The target is a DNA-binding protein from Paenibacillus.

Target sequence: MSQTSIPLPKTSRPAERAMNHVGITTLNQLTSVTEAELLRLHGMGPKAIRILKASLEEHGLTFANAKE

Starting antibody Fv, with heavy (HC) and light (LC) chains each numbered sequentially: VH: EVQLVQSGAEVKKPGESLKISCKGSGYSFTDYYISWVRQMPGKGLEWMGFINVFNSDTNYAPSFQGQVTISADKSISTAYLQWSSLKASDTAMYYCARNAIKALGLAMDSWGQGTLVTVSS VL: DIQMTQSPSSLSASVGDRVTITCRASQSIDDWLAWYQQKPGKAPKLLIYAADNLESGVPSRFSGSGSGTDFTLTISSLQPEDFATYYCQQYYSTPYTFGQGTKVEIK

Here is the predicted structure of the unmutated complex.
């Protein structure tokens, strides 16, 4: 069993659908995504972002940095 | 270093079965999808389908649905493409590629070297 | 299914030329468009994702533009190593689909 894939934390049904639509099913995949990108998804709100951010930090991970 | 290493070339007859492999290394295999892409001799690229290695969900292009099986064994970081009964029209180069999240979409950012499958009488 | 149509199907150009390849989607794909380069006997290589983002390690002479249905790949100063076939590919929705390819030959 791989030790590097961490499942997504519980958020909301709209946020889960938004992430599944773009192929995000693991917490580790979010390190390739900026907060701003994720917020643009239909169904993704600030509460879901806070939950994801907290879970990332708990595992020593972060969202990708935005490129200027 | 991200690598996808495919199994070697195959020469088969119509009606035979075949399973070709794609082994990933240098990255967390279960955090990416694996696509299979066909290139018939002298032709362009055709997406056949992919598998989400994390949960084993598959998606096939309509023309390949029911014609091939895509699977993975995450314990050995390997994806497979399988035919139960090959046809001469299956003669092609077959690539695996990993799909990475690129600007919120599944772009194929790393490719295997290809497996040539020749099916002839 | 979303059809991707490339133009031209082939071209010849001299080293140093500016080369433009176009790709048209049969419906809007927003900016979820990738460009791949395939050299003879080699696997494809990702050049551009999300219409205009350069993949790491790809020379800066390559650029992409467009959104919706009309997209371009530009090589600002063609080099001998750019002899290849180029494919656009939409990853907006499954089934993912490729254009038919554009073969670039160096004079």
């Amino acid at each position: 069993m791989s030790q590097t894939s961490i499942p997504l934390p519980k958020t909301s049904r709209p946020a889960e659908r938004a992430m599944n639509h773009v192929g995000i099913t693991t917490l580790n995949q979010l390190t390739s995504v900026t907060e701003a990108e994720l917020l643009r998804l239909h169904g993704m709100g600030p509460k879901a972002i806070r939950i994801l951010k907290a879970s990332l930090e708990e595992h020593g991970l972060t969202f990708a940095n935005a490129k200027e | 270093e991200v690598q996808l290493v495919q199994s070697g070339a195959e020469v088969k007859k119509p009606g035979e079965s075949l399973k070709i492999s794609c082994k990933g290394s240098g990255y967390s295999f279960t955090d990416y999808y694996i696509s299979w892409v066909r290139q018939m001799p002298g032709k362009g690229l055709e997406w056949m389908g992919f598998i989400n290695v994390f949960n084993s969900d598959t998606n096939y292009a309509p023309s390949f649905q029911g014609q091939v099986t895509i699977s993975a064994d995450k314990s050995i970081s390997t994806a497979y493409l399988q035919w139960s009964s090959l046809k001469a029209s299956d003669t092609a180069m077959y690539y695996c590629a990993r799909n990475a999240i690129k600007a919120l979409g599944l772009a194929m950012d790393s490719w295997g070297q290809g497996t040539l499958v020749t099916v002839s009488s | 299914d979303i059809q991707m149509t490339q133009s031209p199907s082939s071209l010849s150009a001299s080293v140093g030329d500016r080369v433009t390849i176009t790709c048209r989607a049969s419906q809007s794909i927003d900016d979820w468009l990738a460009w791949y380069q395939q050299k003879p006997g080699k696997a494809p290589k990702l050049l551009i994702y999300a219409a205009d983002n350069l993949e790491s390690g790809v020379p800066s002479r390559f650029s992409g533009s467009g959104s919706g249905t009309d997209f371009t790949l530009t090589i600002s100063s063609l080099q001998p190593e750019d002899f290849a076939t180029y494919y656009c590919q939409q990853y907006y929705s499954t089934p993912y689909t490729f254009g038919q390819g554009t073969k670039v030959e160096i004079k």

All structures and binding outcomes here are computed predictions, and none comes from an experiment.

## Candidate 1

The changes are HC D31G + Y33T. HC Asp31 hydrogen-bonds to target Ser5, Thr26 and Gln29 and lies against Asn28, while HC Tyr33 rests on target Gly23 and hydrogen-bonds to its backbone. The variant probably binds far less strongly than the starting design, which remains the current lead. No reliable pose emerges. Removing a carboxylate and an aromatic ring together plausibly strips two anchors from CDR-H1.

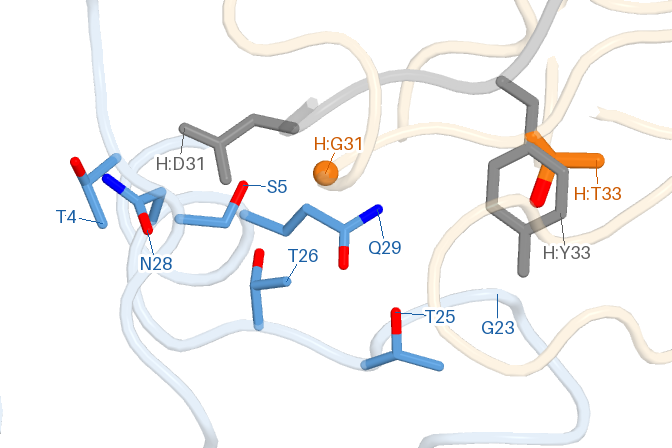
HC D31G + Y33T near target Ser5, Gly23 and Thr26, with old side chains gray, new ones orange and target residues blue. These views use one predicted model apiece and draw its polar contacts as dashes; a bond that most other predictions lack is treated as absent in the text.

## Candidate 2

HC I101V + L106M alters CDR-H3, where Ile101 contacts target Gly23, Ile24 and Gln29, and Leu106 contacts Gly23. Predicted recognition of the target is poorer than in the current lead. HC Val101 retains only target Ile24, while HC Met106 reaches Val22 as well as Gly23. HC Tyr33 loses its hydrogen bond, although LC Tyr92 gains one to target His21. The shorter valine may underfill its site.

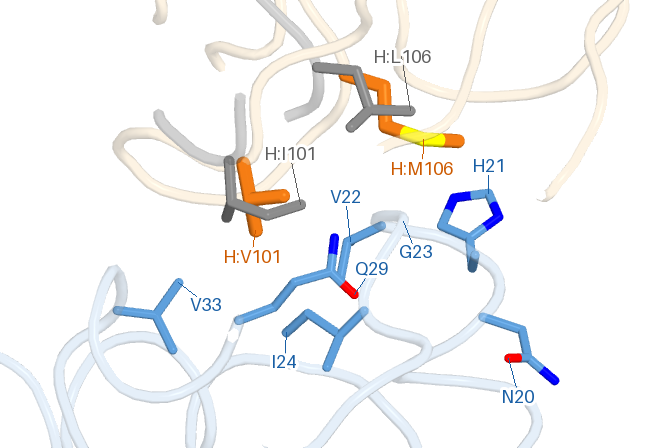
HC I101V + L106M near target Val22, Gly23, Ile24 and Gln29.

## Candidate 3

HC D31N + A103P replaces the aspartate bonded to target Ser5, Thr26 and Gln29, and an alanine that grazes target Glu37. Versus the current lead, this variant is probably the weaker binder. Its placement is uncertain. Asparagine keeps the shape of aspartate without the charge, and proline restricts the CDR-H3 backbone, so either could be responsible.

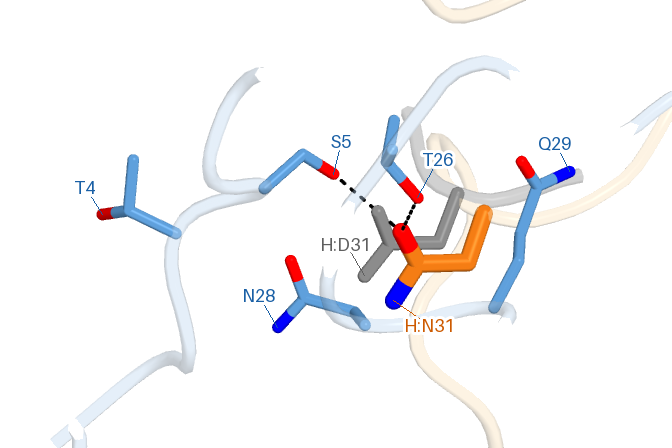
HC D31N near target Ser5, Thr26, Asn28 and Gln29.

## Candidate 4

In HC I101T + L104V, the outgoing isoleucine touches target Gly23, Ile24 and Gln29, and the leucine sits against Val33, Glu37 and Leu41. The prediction marks this pair as a heavy loss for binding. The complex has no dependable geometry. Both replacements are shorter and threonine is more polar, which likely erodes the hydrophobic contact made by CDR-H3.

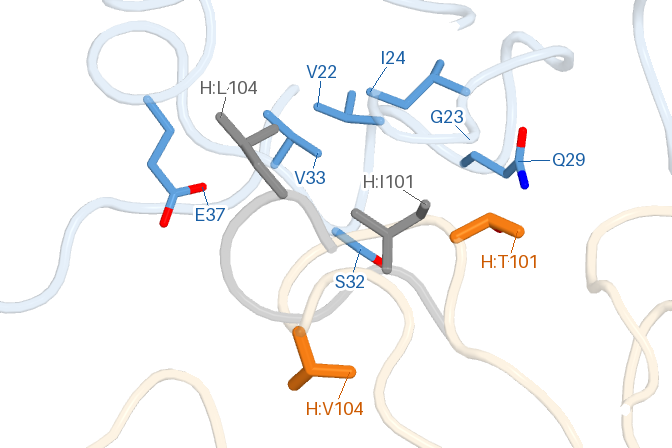
HC I101T + L104V laid onto the current lead's pose, near target Ile24, Gln29, Val33 and Glu37.

## Candidate 5

HC I101Y + L106A changes the two CDR-H3 residues that meet at target Gly23, with Ile101 also covering Ile24 and Gln29. With these changes, predicted binding appears greatly diminished. No convincing arrangement is found. Tyrosine may be too bulky for the isoleucine site, while alanine probably leaves a gap over target Gly23.

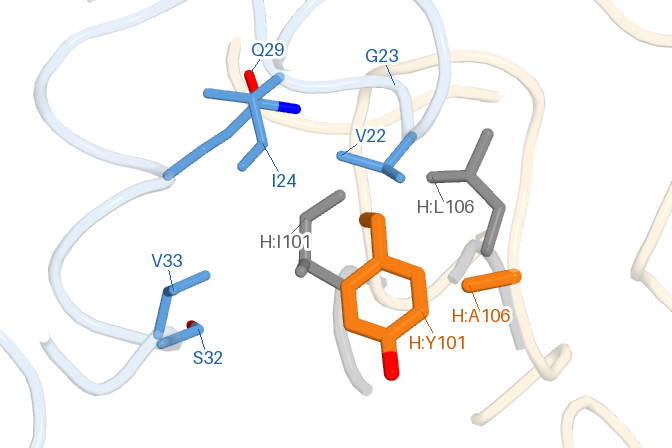
HC I101Y + L106A superposed on the current lead's pose, near target Gly23, Ile24 and Gln29.

## Candidate 6

HC D31T + L106Y exchanges the aspartate that engages target Ser5, Thr26 and Gln29, and the leucine on target Gly23. The variant is expected to bind much less strongly than the current lead. Its contacts cannot be assigned with confidence. Threonine lacks the charge and reach of aspartate, and tyrosine may crowd the close approach to the target backbone.

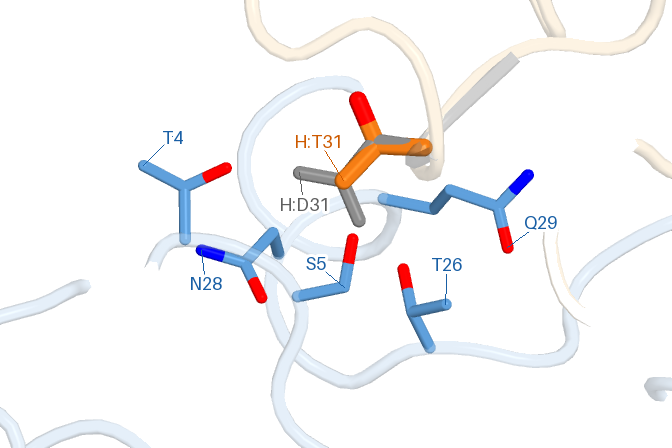
HC D31T placed on the current lead's pose, near target Ser5, Thr26 and Gln29.

## Candidate 7

The changes are HC Y33F + G105F. HC Tyr33 packs against and hydrogen-bonds to target Gly23, and HC Gly105 only brushes Val22. Modelled recognition is far poorer than in the current lead, and the pose is unresolved. Losing the tyrosine hydroxyl may matter, as may placing a large ring at a glycine that could be shaping the loop.

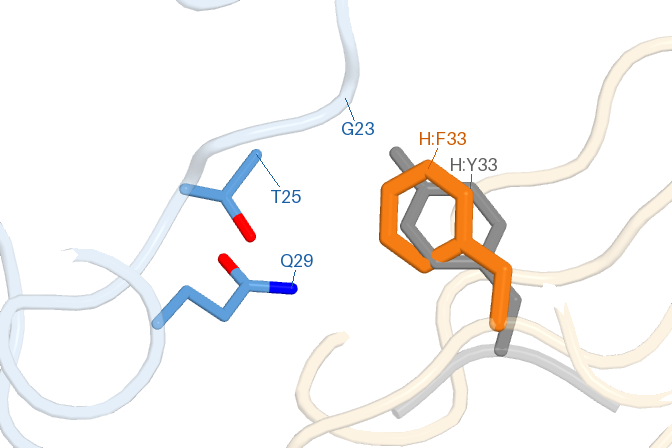
HC Y33F near target Gly23, Thr25 and Gln29.

## Candidate 8

HC N52K + L104Y removes a CDR-H2 asparagine hydrogen-bonded to target Thr25 and the leucine on target Val33, Glu37 and Leu41. Against the current lead, this is predicted to be much the weaker binder. No trustworthy docking results. Lysine is probably too long to reproduce the asparagine bond, and a rigid tyrosine may fit the leucine site badly.

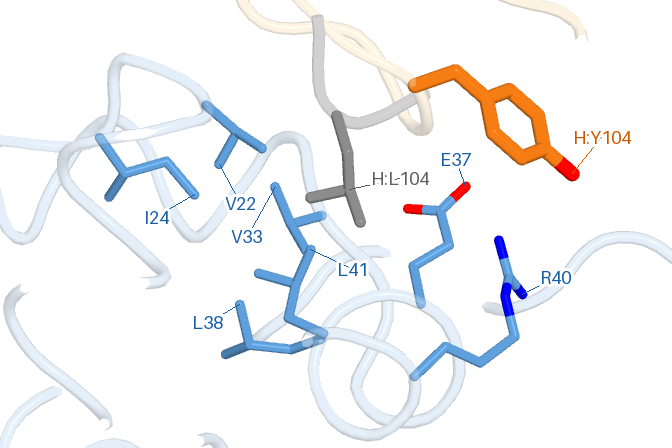
HC L104Y laid onto the current lead's pose, near target Val33, Glu37 and Leu41.

## Candidate 9

HC S28Y + Y33H replaces a serine in marginal contact with target Ser5 and the tyrosine on target Gly23. This pair counts as a major setback for predicted binding. The binding mode is again uncertain. The smaller, more polar histidine may cover target Gly23 poorly, though a penalty from HC Tyr28 cannot be excluded.

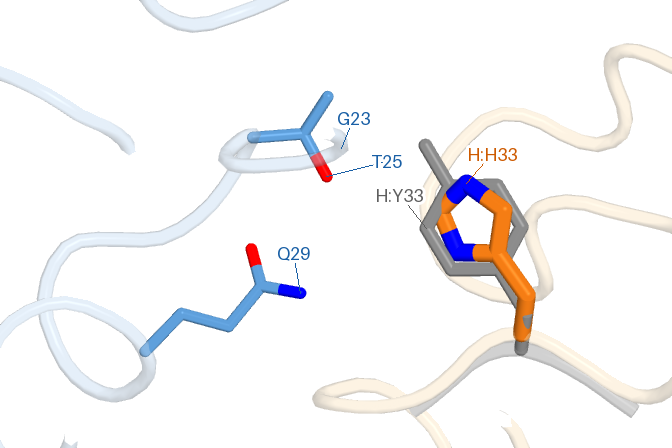
HC Y33H near target Gly23, Thr25 and Gln29.

## Candidate 10

In HC A103G + L104M, the outgoing alanine skims target Glu37, and the leucine contacts Val33, Glu37 and Leu41. Computed binding appears enhanced, and this candidate becomes the current lead. HC Met104 keeps those partners and adds target Val22 and Leu38, while HC Gly103 lightly touches Val33. HC Ile101 trades target Gly23 for Ser32. Flexible methionine may suit this largely hydrophobic patch, and glycine may let the loop settle, but their contributions are not separated.

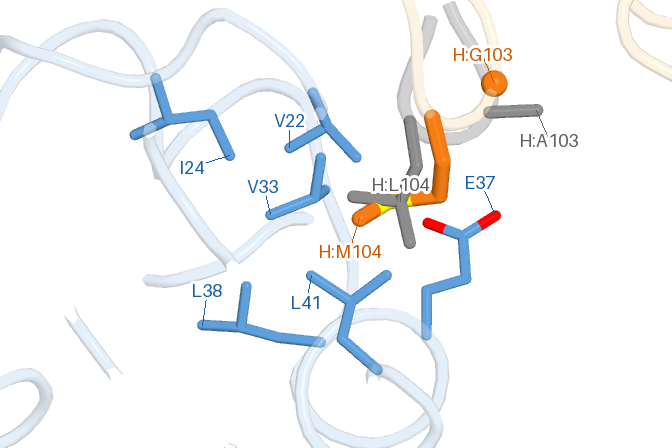
HC A103G + L104M near target Val22, Val33, Glu37, Leu38 and Leu41.

## Candidate 11

HC D31N + G103P changes the aspartate bonded to target Ser5, Thr26 and Gln29, and the glycine beside target Val33. The variant probably binds far less strongly than the current lead. HC Asn31 keeps hydrogen bonds to all three partners and HC Pro103 meets target Glu37, but HC residues 30 and 31 both lose backbone bonds to Ser5. A loosened CDR-H1 or a stiffened CDR-H3 could contribute, as in candidate 3.

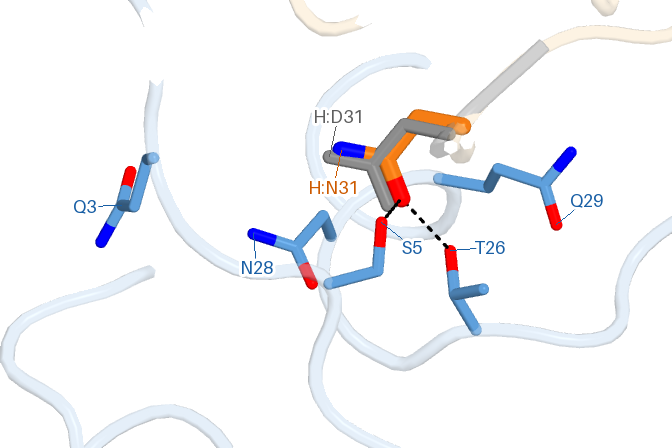
HC D31N near target Ser5, Thr26, Asn28 and Gln29.

## Candidate 12

HC Y32H + LC W32L alters both chains. HC Tyr32 has no persistent target contact, whereas LC Trp32 lies against target Val22. Predicted recognition is greatly improved, making this the current lead. Neither new residue touches the target consistently, so the contacts do not explain the gain. An indirect effect on the neighboring loops is possible, and the tryptophan contact seems dispensable.

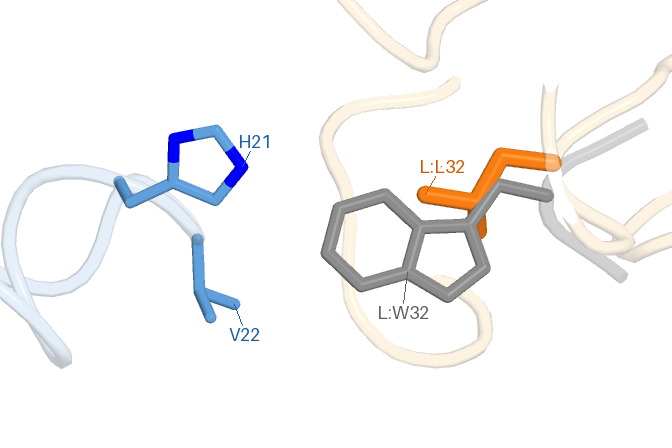
LC W32L near target His21 and Val22.

## Candidate 13

HC T30Y + M104I replaces a threonine that hydrogen-bonds to target Ser5 through side chain and backbone, and the methionine spanning target Val22, Val33, Glu37, Leu38 and Leu41. Versus the current lead, the variant is probably a far weaker binder. HC Tyr30 lies on target Gln3 and Ser5 without those bonds, and HC Asp31 loses its backbone bond to Ser5. HC Ile104 gives up target Glu37 and Leu38. Both the broken polar network and the shorter reach of β-branched isoleucine are plausible causes.

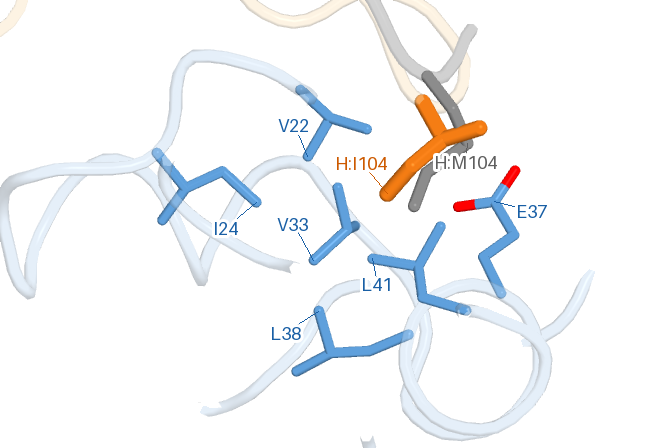
HC M104I near target Val22, Val33, Glu37, Leu38 and Leu41.

## Candidate 14

HC S28L + M104L changes the serine at the edge of target Ser5 and the methionine spread from target Val22 to Leu41. The prediction rates this pair a gain for binding, and it becomes the current lead. HC Leu28 packs against target Gln3 and Ser5, while the restored HC Leu104 contacts only Val22 and Glu37. HC Asp31 now hydrogen-bonds to target Asn28 instead of packing against it. Added coverage of the target's N-terminal segment may account for the improvement.

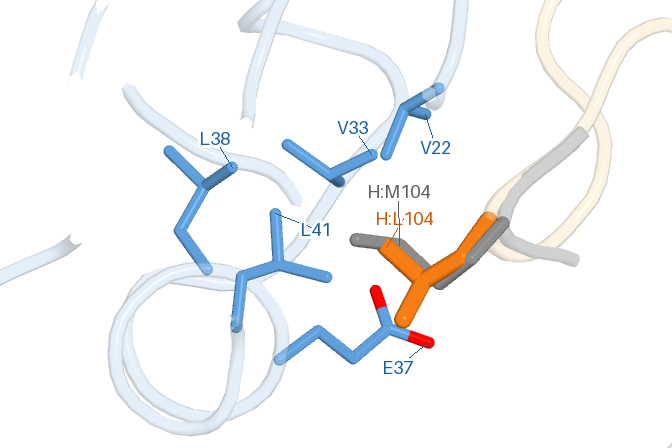
HC M104L near target Val22, Val33, Glu37 and Leu41.

## Candidate 15

In HC F54Y + L104M, the outgoing phenylalanine rests on target Ser5, Pro7 and Thr26, and the leucine on Val22 and Glu37. Modelled binding appears essentially unaffected, so the current lead is retained. HC Tyr54 keeps the same partners, and HC Met104 regains target Val33, Leu38 and Leu41, while HC Leu28 loses Ser5. Unless these effects cancel, the hydroxyl adds little and methionine's wider contact offers no advantage over leucine.

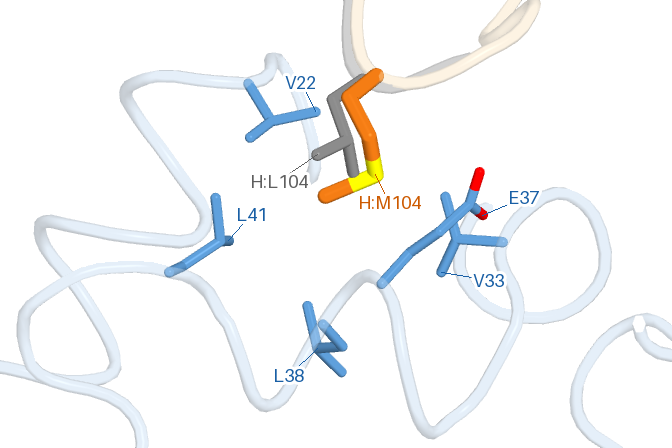
HC L104M near target Val22, Val33, Glu37, Leu38 and Leu41.

## Candidate 16

HC D31F + Y33S removes the aspartate hydrogen-bonded to target Ser5, Thr26, Asn28 and Gln29, and the tyrosine covering Gly23. The variant is expected to bind much less strongly than the current lead. It adopts no well-defined pose. Phenylalanine offers no side-chain hydrogen bonds to this polar cluster, and serine is probably too small to replace the ring.

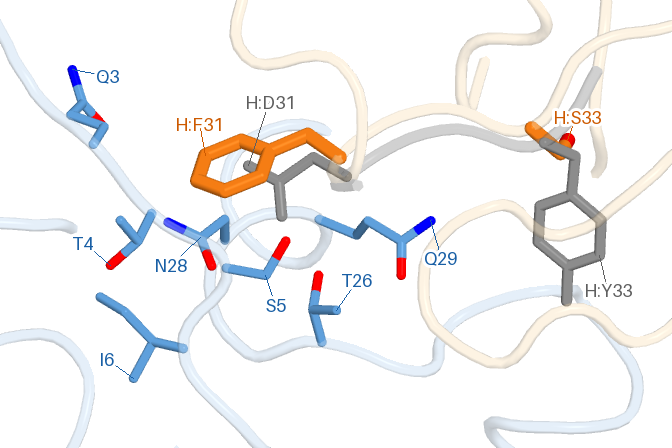
HC D31F + Y33S near target Ser5, Thr26, Asn28 and Gln29.

## Candidate 17

HC D31N + G105F alters the same aspartate and the glycine that just reaches target Val22. Predicted recognition is far poorer than in the current lead. HC Asn31 keeps most hydrogen bonds but merely packs against target Asn28. HC Phe105 contacts target His21 and Val22, and HC Leu104 adds Val33, while HC Ile101 loses Gly23. The missing charge or a distorted CDR-H3 may outweigh the added packing.

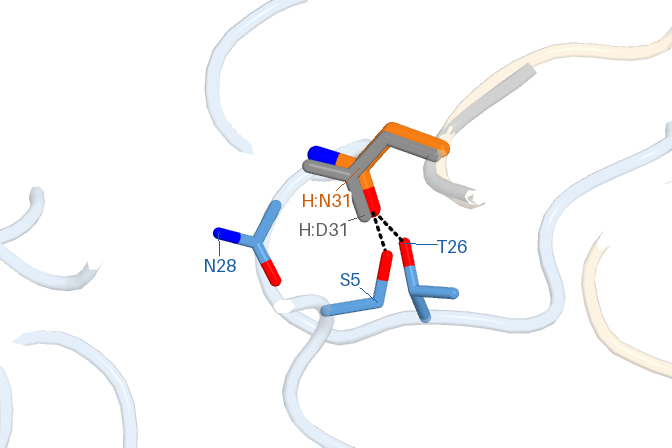
HC D31N near target Ser5, Thr26 and Asn28.

## Final design

Candidate 14 is the best design overall and is predicted to bind far better than the starting antibody, with a confidently modelled interface. It carries HC S28L + Y32H + A103G and LC W32L, with HC position 104 returned to leucine.

Final sequence: VH: EVQLVQSGAEVKKPGESLKISCKGSGYLFTDHYISWVRQMPGKGLEWMGFINVFNSDTNYAPSFQGQVTISADKSISTAYLQWSSLKASDTAMYYCARNAIKGLGLAMDSWGQGTLVTVSS VL: DIQMTQSPSSLSASVGDRVTITCRASQSIDDLLAWYQQKPGKAPKLLIYAADNLESGVPSRFSGSGSGTDFTLTISSLQPEDFATYYCQQYYSTPYTFGQGTKVEIK

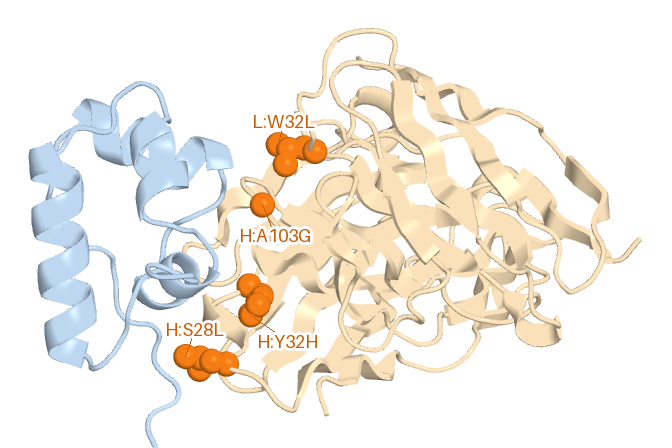
The final complex, with the target pale blue, the binder pale orange and side chains that differ from the start as orange spheres.

The predictions favor a compact polar group facing target Ser5, Thr26, Asn28 and Gln29, supplied by HC Thr30 and Asp31, with HC Asn52 bonding to target Thr25. They also favor HC Tyr33 over target Gly23, an aromatic HC residue 54 on Pro7, and HC Leu28 against Gln3 and Ser5.

In CDR-H3, the predictions favor medium-sized hydrophobic side chains: Ile101 across target Val22 to Ile24, Gln29 and Ser32, Leu106 on Gly23, and leucine or methionine at 104 near Val22 and Glu37. Glycines at HC 103 and 105 complete the preferred loop. HC His32 and LC Leu32 are favored as a pair despite lacking steady target contact.

Every candidate replacing HC Asp31, Tyr33 or Ile101 has weaker predicted binding, even with conservative substitutions. Proline at HC 103, β-branched residues at 104, and aromatic rings at 101 or 104 to 106 also occur only in such weaker candidates. Because all changes come in pairs, these preferences are inferences rather than isolated effects.